# Sequence changes in a minibinder against a DpnII-like protein

The target is a bacterial type II restriction endonuclease DpnII-like domain-containing protein.

Target sequence: MKETGLFNLLENHIINNLVDYVTGVEVGMDTNGRKNRTGDAMEDLVESYLIKHGLIKNVTYFKEMKKTEIENKFNINLNCISNQGKTEKRFDFVIYTNNHVYACECNFYGSNGSKLNETARSYKNIALEAQNLKNFTFVWFTDGIGWNAAKHNLEETFDVLDTMYNLNDLDNGVIDKLLNPIKL

Starting binder sequence: SEERRAELIRRARELYSELLDAVIDAYRELFGMSQDESVSDAEYERVVAEKKATIRSYLSQIIAIIEELAQ

All structures and binding effects described here are computed rather than measured, and may be in error.

## 1. Q35E

Q35E leaves predicted binding about the same. Binder Gln35, on helix 1, rests against target Ile145. Glutamate keeps that contact, hydrogen-bonds to the Ile145 backbone and reaches target Phe108, but these additions bring no evident gain. The starting sequence remains the working design.

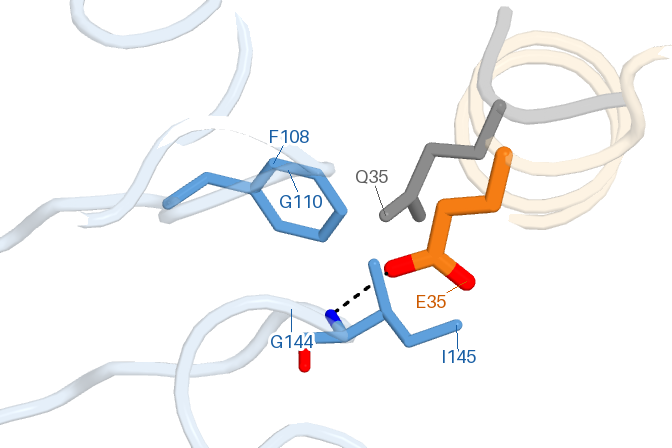
Q35E near target Phe108 and Ile145, with the old side chain in gray, the new one in orange and target residues in blue. Here and below, any dashes link polar atoms that lie close in one sampled model; the text goes by what most predictions agree on, which may be fewer bonds.

## 2. I66A

The I66A mutant is equivalent by the score and is not kept. Binder Ile66, on helix 2, lies against target Glu11 and Ile15, whereas alanine only grazes Ile15. A large side chain here therefore seems dispensable in this background.

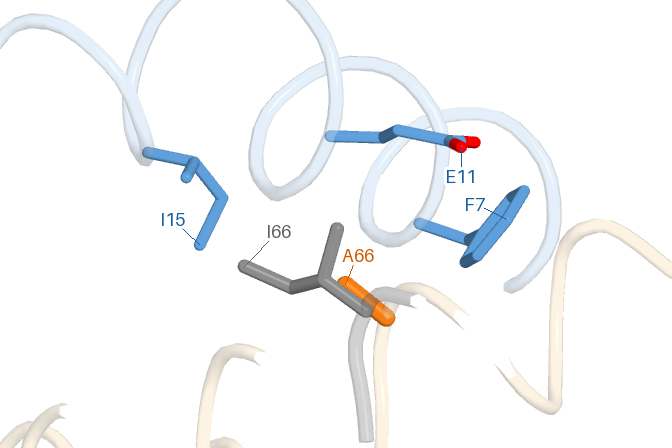
I66A beside target Phe7, Glu11 and Ile15.

## 3. I9M and L69Q

Together, I9M and L69Q are computed to be neutral. Binder Ile9 contacts target Phe7, while methionine finds no lasting partner. Binder position 69 skims Phe7 as either leucine or glutamine. The Ile9 contact appears to contribute little, and neither change is retained.

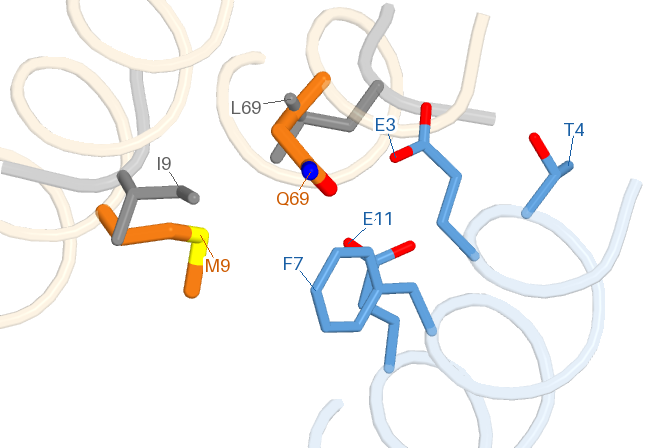
I9M and L69Q with target Glu3, Thr4, Phe7 and Glu11.

## 4. L20V and E67R

With L20V and E67R, predicted binding is much stronger. Binder Leu20, on helix 1, meets target Ile51 and Lys52, and the shorter valine keeps only Lys52. Position 67 has no persistent target contact before or after. Elsewhere, binder Arg28 gains a hydrogen bond to target Tyr49.

The smaller side chain may let helix 1 seat better, although a longer-range effect of the charge reversal at position 67 cannot be excluded. Both changes enter the working design.

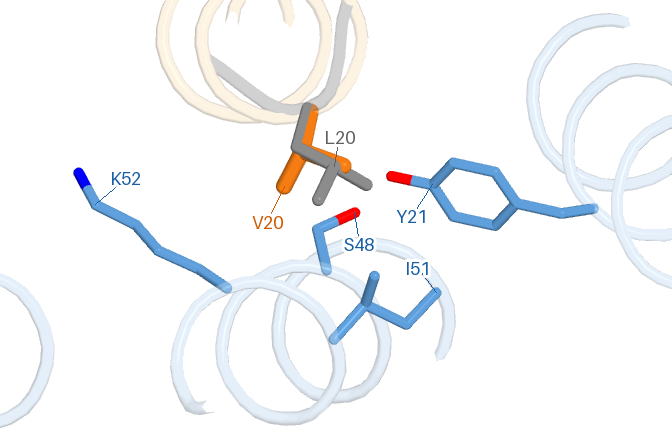
L20V among target Tyr21, Ser48, Ile51 and Lys52.

## 5. I9Y and R13W

Combining I9Y with R13W makes little difference to predicted binding. In the working design, binder Ile9 touches target Leu6, and binder Arg13 brushes target Glu3 and Leu6. The new tyrosine lies against target Phe7 and Glu11, and the tryptophan against target Ile14. Aromatic bulk at this end of helix 1 offers no apparent net advantage and is not adopted.

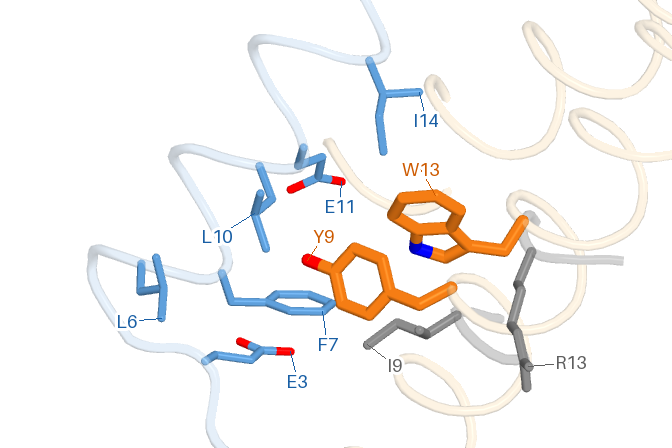
I9Y and R13W near target Leu6, Phe7, Glu11 and Ile14.

## 6. F31Y and Y44E

The pair F31Y and Y44E is predicted to impair binding and is discarded. Binder Phe31 occupies a hydrophobic pocket formed by target Ala41, Met42, Leu45, Phe108 and Leu167. Tyrosine preserves these contacts and hydrogen-bonds to the Met42 backbone. At binder position 44, glutamate stays against target Arg34 and adds Gly33, but binder Asp41 loses its salt bridge to Arg34.

Either the cost of burying a hydroxyl or the disturbance around Arg34 could be responsible.

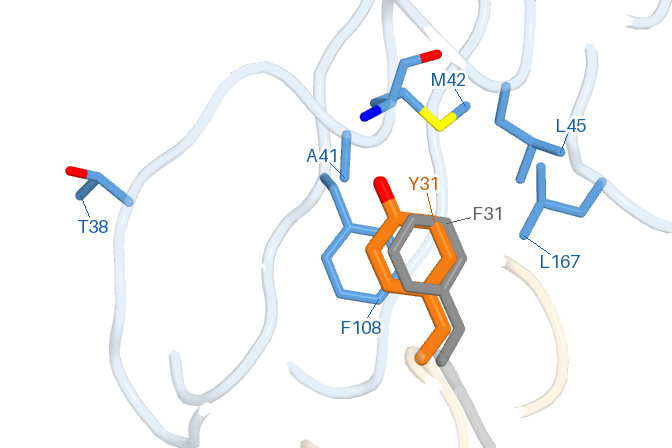
F31Y surrounded by target Ala41, Met42, Leu45, Phe108 and Leu167.

## 7. Y27L

Y27L is predicted to improve binding and joins the working design. Binder Tyr27, on helix 1, contacts target Val25, Met29, Ala41, Asp44 and Leu45, with hydrogen bonds to Asp44 and the Val25 backbone. Leucine keeps Met29, Asp44 and Leu45 without those bonds. On helix 2, binder Ile63 and Ile66 gain contacts with target Ile15 and Glu11, respectively.

This single change shows that the tyrosine's hydrogen bonds are dispensable in the model. A less bulky residue may allow a better overall fit.

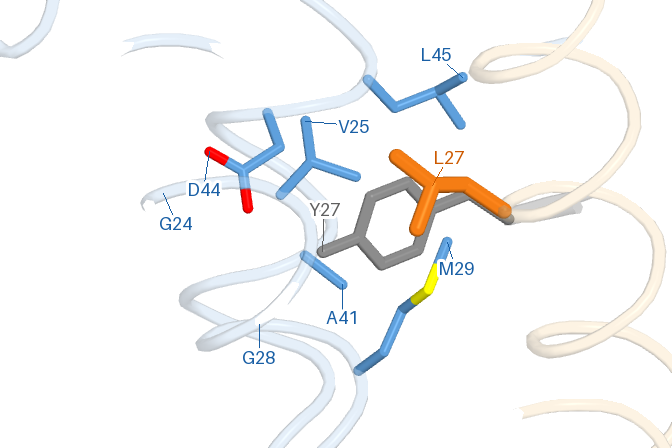
Y27L with target Val25, Met29, Ala41, Asp44 and Leu45.

## 8. E45T and I62T

The mutant carrying E45T and I62T is inferior by the score and is set aside. Binder position 45 holds no stable target contact in either form. Binder Ile62 only just reaches target Leu18, and threonine engages it more fully, while binder Ile66 loses target Glu11. The contacts give no clear explanation, but threonine's low helix propensity might destabilize helix 2.

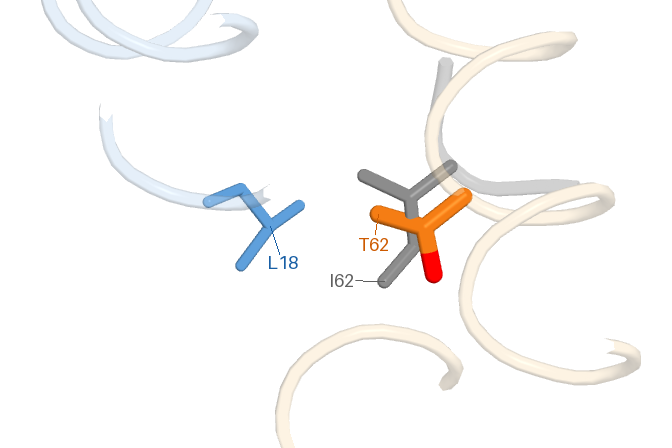
I62T next to target Leu18.

## 9. Q35E, S40T and I65T

Predicted binding is essentially unaltered by Q35E, S40T and I65T. Binder Gln35 now already contacts target Phe108 and Ile145 and hydrogen-bonds to the Ile145 backbone, all of which glutamate reproduces. In the binder loop, Thr40 makes a glancing contact with target Arg34 that serine lacks, and position 65 stays unengaged. None of the changes is kept.

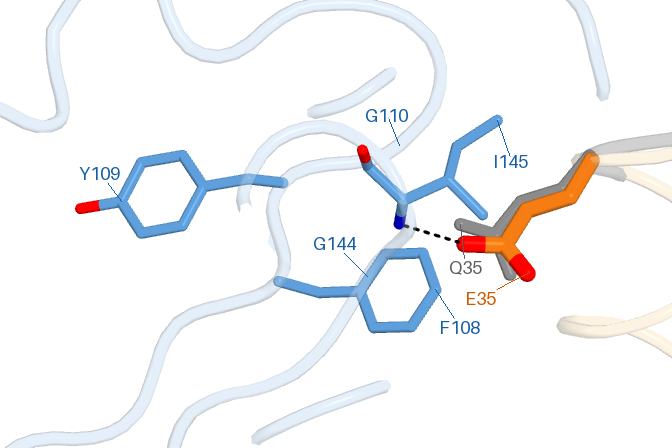
Q35E beside target Phe108, Tyr109 and Ile145.

## 10. R5M, Y44V and I62V

The combination of R5M, Y44V and I62V is computed to be unfavorable, so the working design stands. The direct contacts are all marginal: binder position 5 loses its light touch on target Phe7, position 44 acquires one on target Arg34, and position 62 still grazes target Leu18. Farther away, binder Val20 loses target Ser48 and binder Leu27 loses target Met29. The effect may be indirect and cannot be assigned to one change.

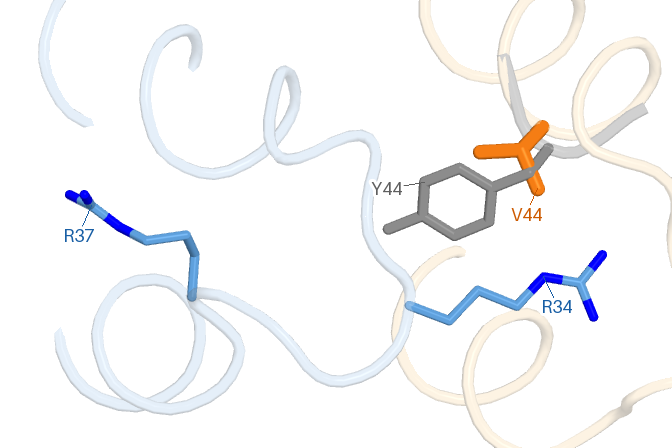
Y44V near target Arg34 and Arg37.

## 11. L19K, D41N and R67Q

Predicted binding is much weaker with L19K, D41N and R67Q, and the mutant is dropped. Binder Leu19 sits against target Val22, a contact lysine does not maintain. Binder Asn41 gains a hydrogen bond to target Arg34, while Gln67 lacks arginine's faint contacts with target Glu11 and Ile15.

The binder shifts on the target, and its Val20, Ile24 and Leu27 part from target Ser48, Leu45 and Met29, respectively. Placing a charge against a hydrophobic surface is a plausible cause, though L19K is not tested alone.

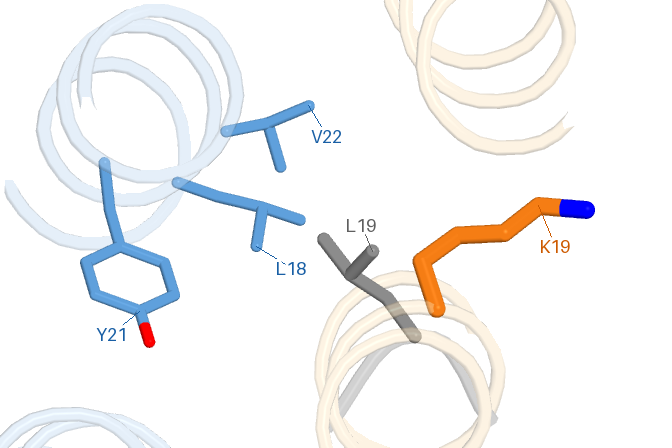
L19K with target Leu18, Tyr21 and Val22.

## 12. L19M, L27Q and R28N

L19M, L27Q and R28N give a mutant that is superior by the score and becomes the working design. Binder Met19 keeps target Val22 and extends to Tyr21. Binder Gln27 retains target Leu45 but exchanges Met29 and Asp44 for a hydrogen bond to Ser48. Binder Asn28 preserves the contact with target Leu45 and the hydrogen bond to Tyr49, while giving up Leu167 and the salt bridge to Asp171.

Flexible nonpolar packing and neutral amides plausibly suit this mix of hydrophobic and hydroxyl-bearing target residues, but the individual contributions are unresolved.

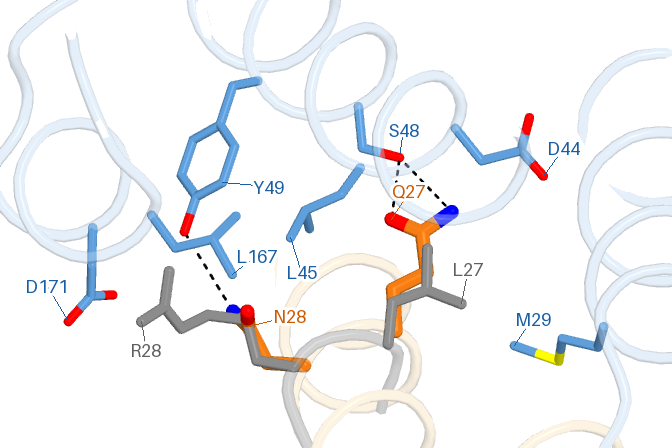
R28N and L27Q with target Met29, Leu45, Ser48, Tyr49 and Asp171.

## 13. Y16M and I66V

Y16M with I66V is predicted to impair binding and is not carried forward. Binder position 16 contacts target Leu18 as either residue, and position 66 keeps target Ile15 while adding Ile14. Binder Val20 loses target Tyr21. Because alanine is tolerated at position 66 in mutant 2, loss of the tyrosine is the likelier cause, although the backgrounds differ.

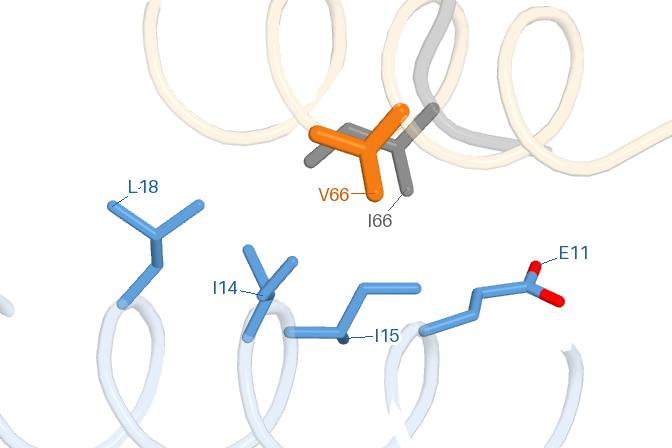
I66V beside target Glu11, Ile14, Ile15 and Leu18.

## 14. Y16F, S34W and I62Y

Introducing Y16F, S34W and I62Y is computed to be unfavorable, and none is retained. Binder Phe16 keeps target Leu18 and adds Ile51. Binder Trp34 lies on target Gly33 and Ala41, where serine only skims Arg34, and binder Tyr62 meets target Leu18 more fully than isoleucine does.

Although other contacts also form, binder Val20 loses target Tyr21 and Ile51, and binder Asn28 loses target Leu45. The added bulk may unsettle the central packing, or the Tyr16 hydroxyl may matter.

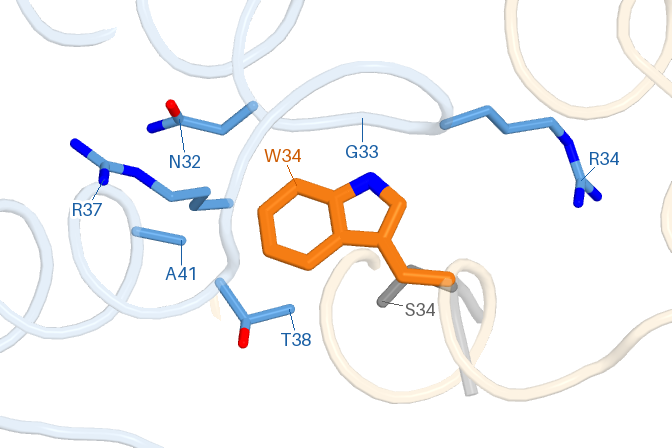
S34W near target Gly33, Arg34, Thr38 and Ala41.

## 15. Q35L and Q71M

The Q35L and Q71M mutant is level with the working design by the score and does not replace it. Binder position 35 contacts target Phe108 as either residue, and terminal position 71 has no consistent partner. Binder Glu45 gains a salt bridge to target Arg34, while binder Val39 and Tyr44 disengage from it and binder Asn28 loses its hydrogen bond to target Tyr49. These differences may offset one another.

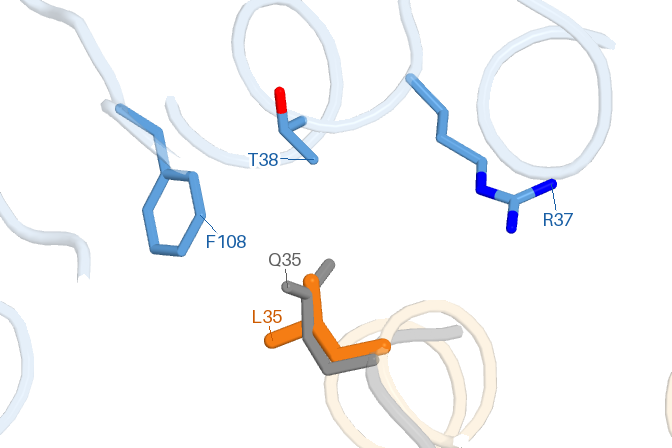
Q35L with target Arg37, Thr38 and Phe108.

## Final design and target preferences

The best design overall is mutant 12, which carries L19M, L20V, L27Q (originally Tyr27), R28N and E67R. Its predicted binding is much stronger than that of the start, and its interface is modelled with confidence.

Final binder sequence: SEERRAELIRRARELYSEMVDAVIDAQNELFGMSQDESVSDAEYERVVAEKKATIRSYLSQIIAIIRELAQ

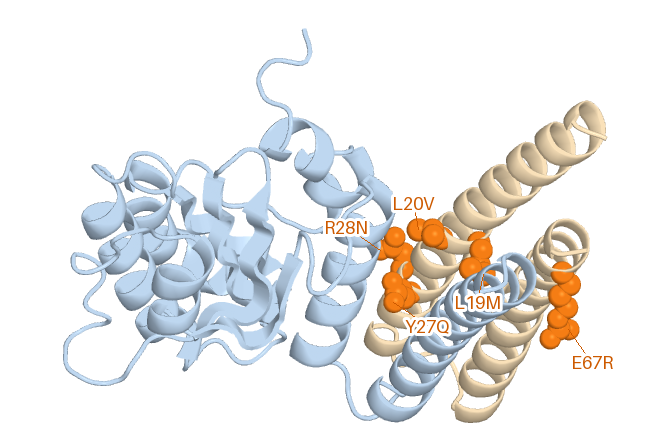
The final complex, with the target in pale blue, the binder in pale orange and side chains that differ from the start as orange spheres.

The predictions favor a helix 1 face built around moderately sized nonpolar residues. Binder Met19, Val20, Val23 and Ile24 cover target Tyr21, Val22, Val25 and the helical stretch from Ser48 to Lys52. Beside them, the favored binder has neutral amides at positions 27 and 28, bonding to target Ser48 and Tyr49. Aromatics flank this center, with binder Tyr16 on target Leu18 and binder Phe31 among target Ala41, Phe108 and Leu167.

On helix 2, binder Ile55, Leu59 and Ile63 extend the nonpolar surface. Binder Asp21, Asp41, Lys52 and Arg56 form salt bridges with target Lys52, Arg34, Asp30 and Glu26, respectively, and the binder's loop backbone also holds Arg34. These features are modelled but not individually tested. Binder positions 9 and 35 tolerate varied side chains.

The predictions favor leucine over tyrosine at position 27, the only gain traced to a single change. Less certainly, because the evidence comes from combined changes, they argue against lysine at position 19, tyrosine at 31, tryptophan at 34, and replacing binder Tyr16, Tyr44 or Ile62. Overall, they favor a well-fitted center on helix 1 over extra bulk or contacts at the edges.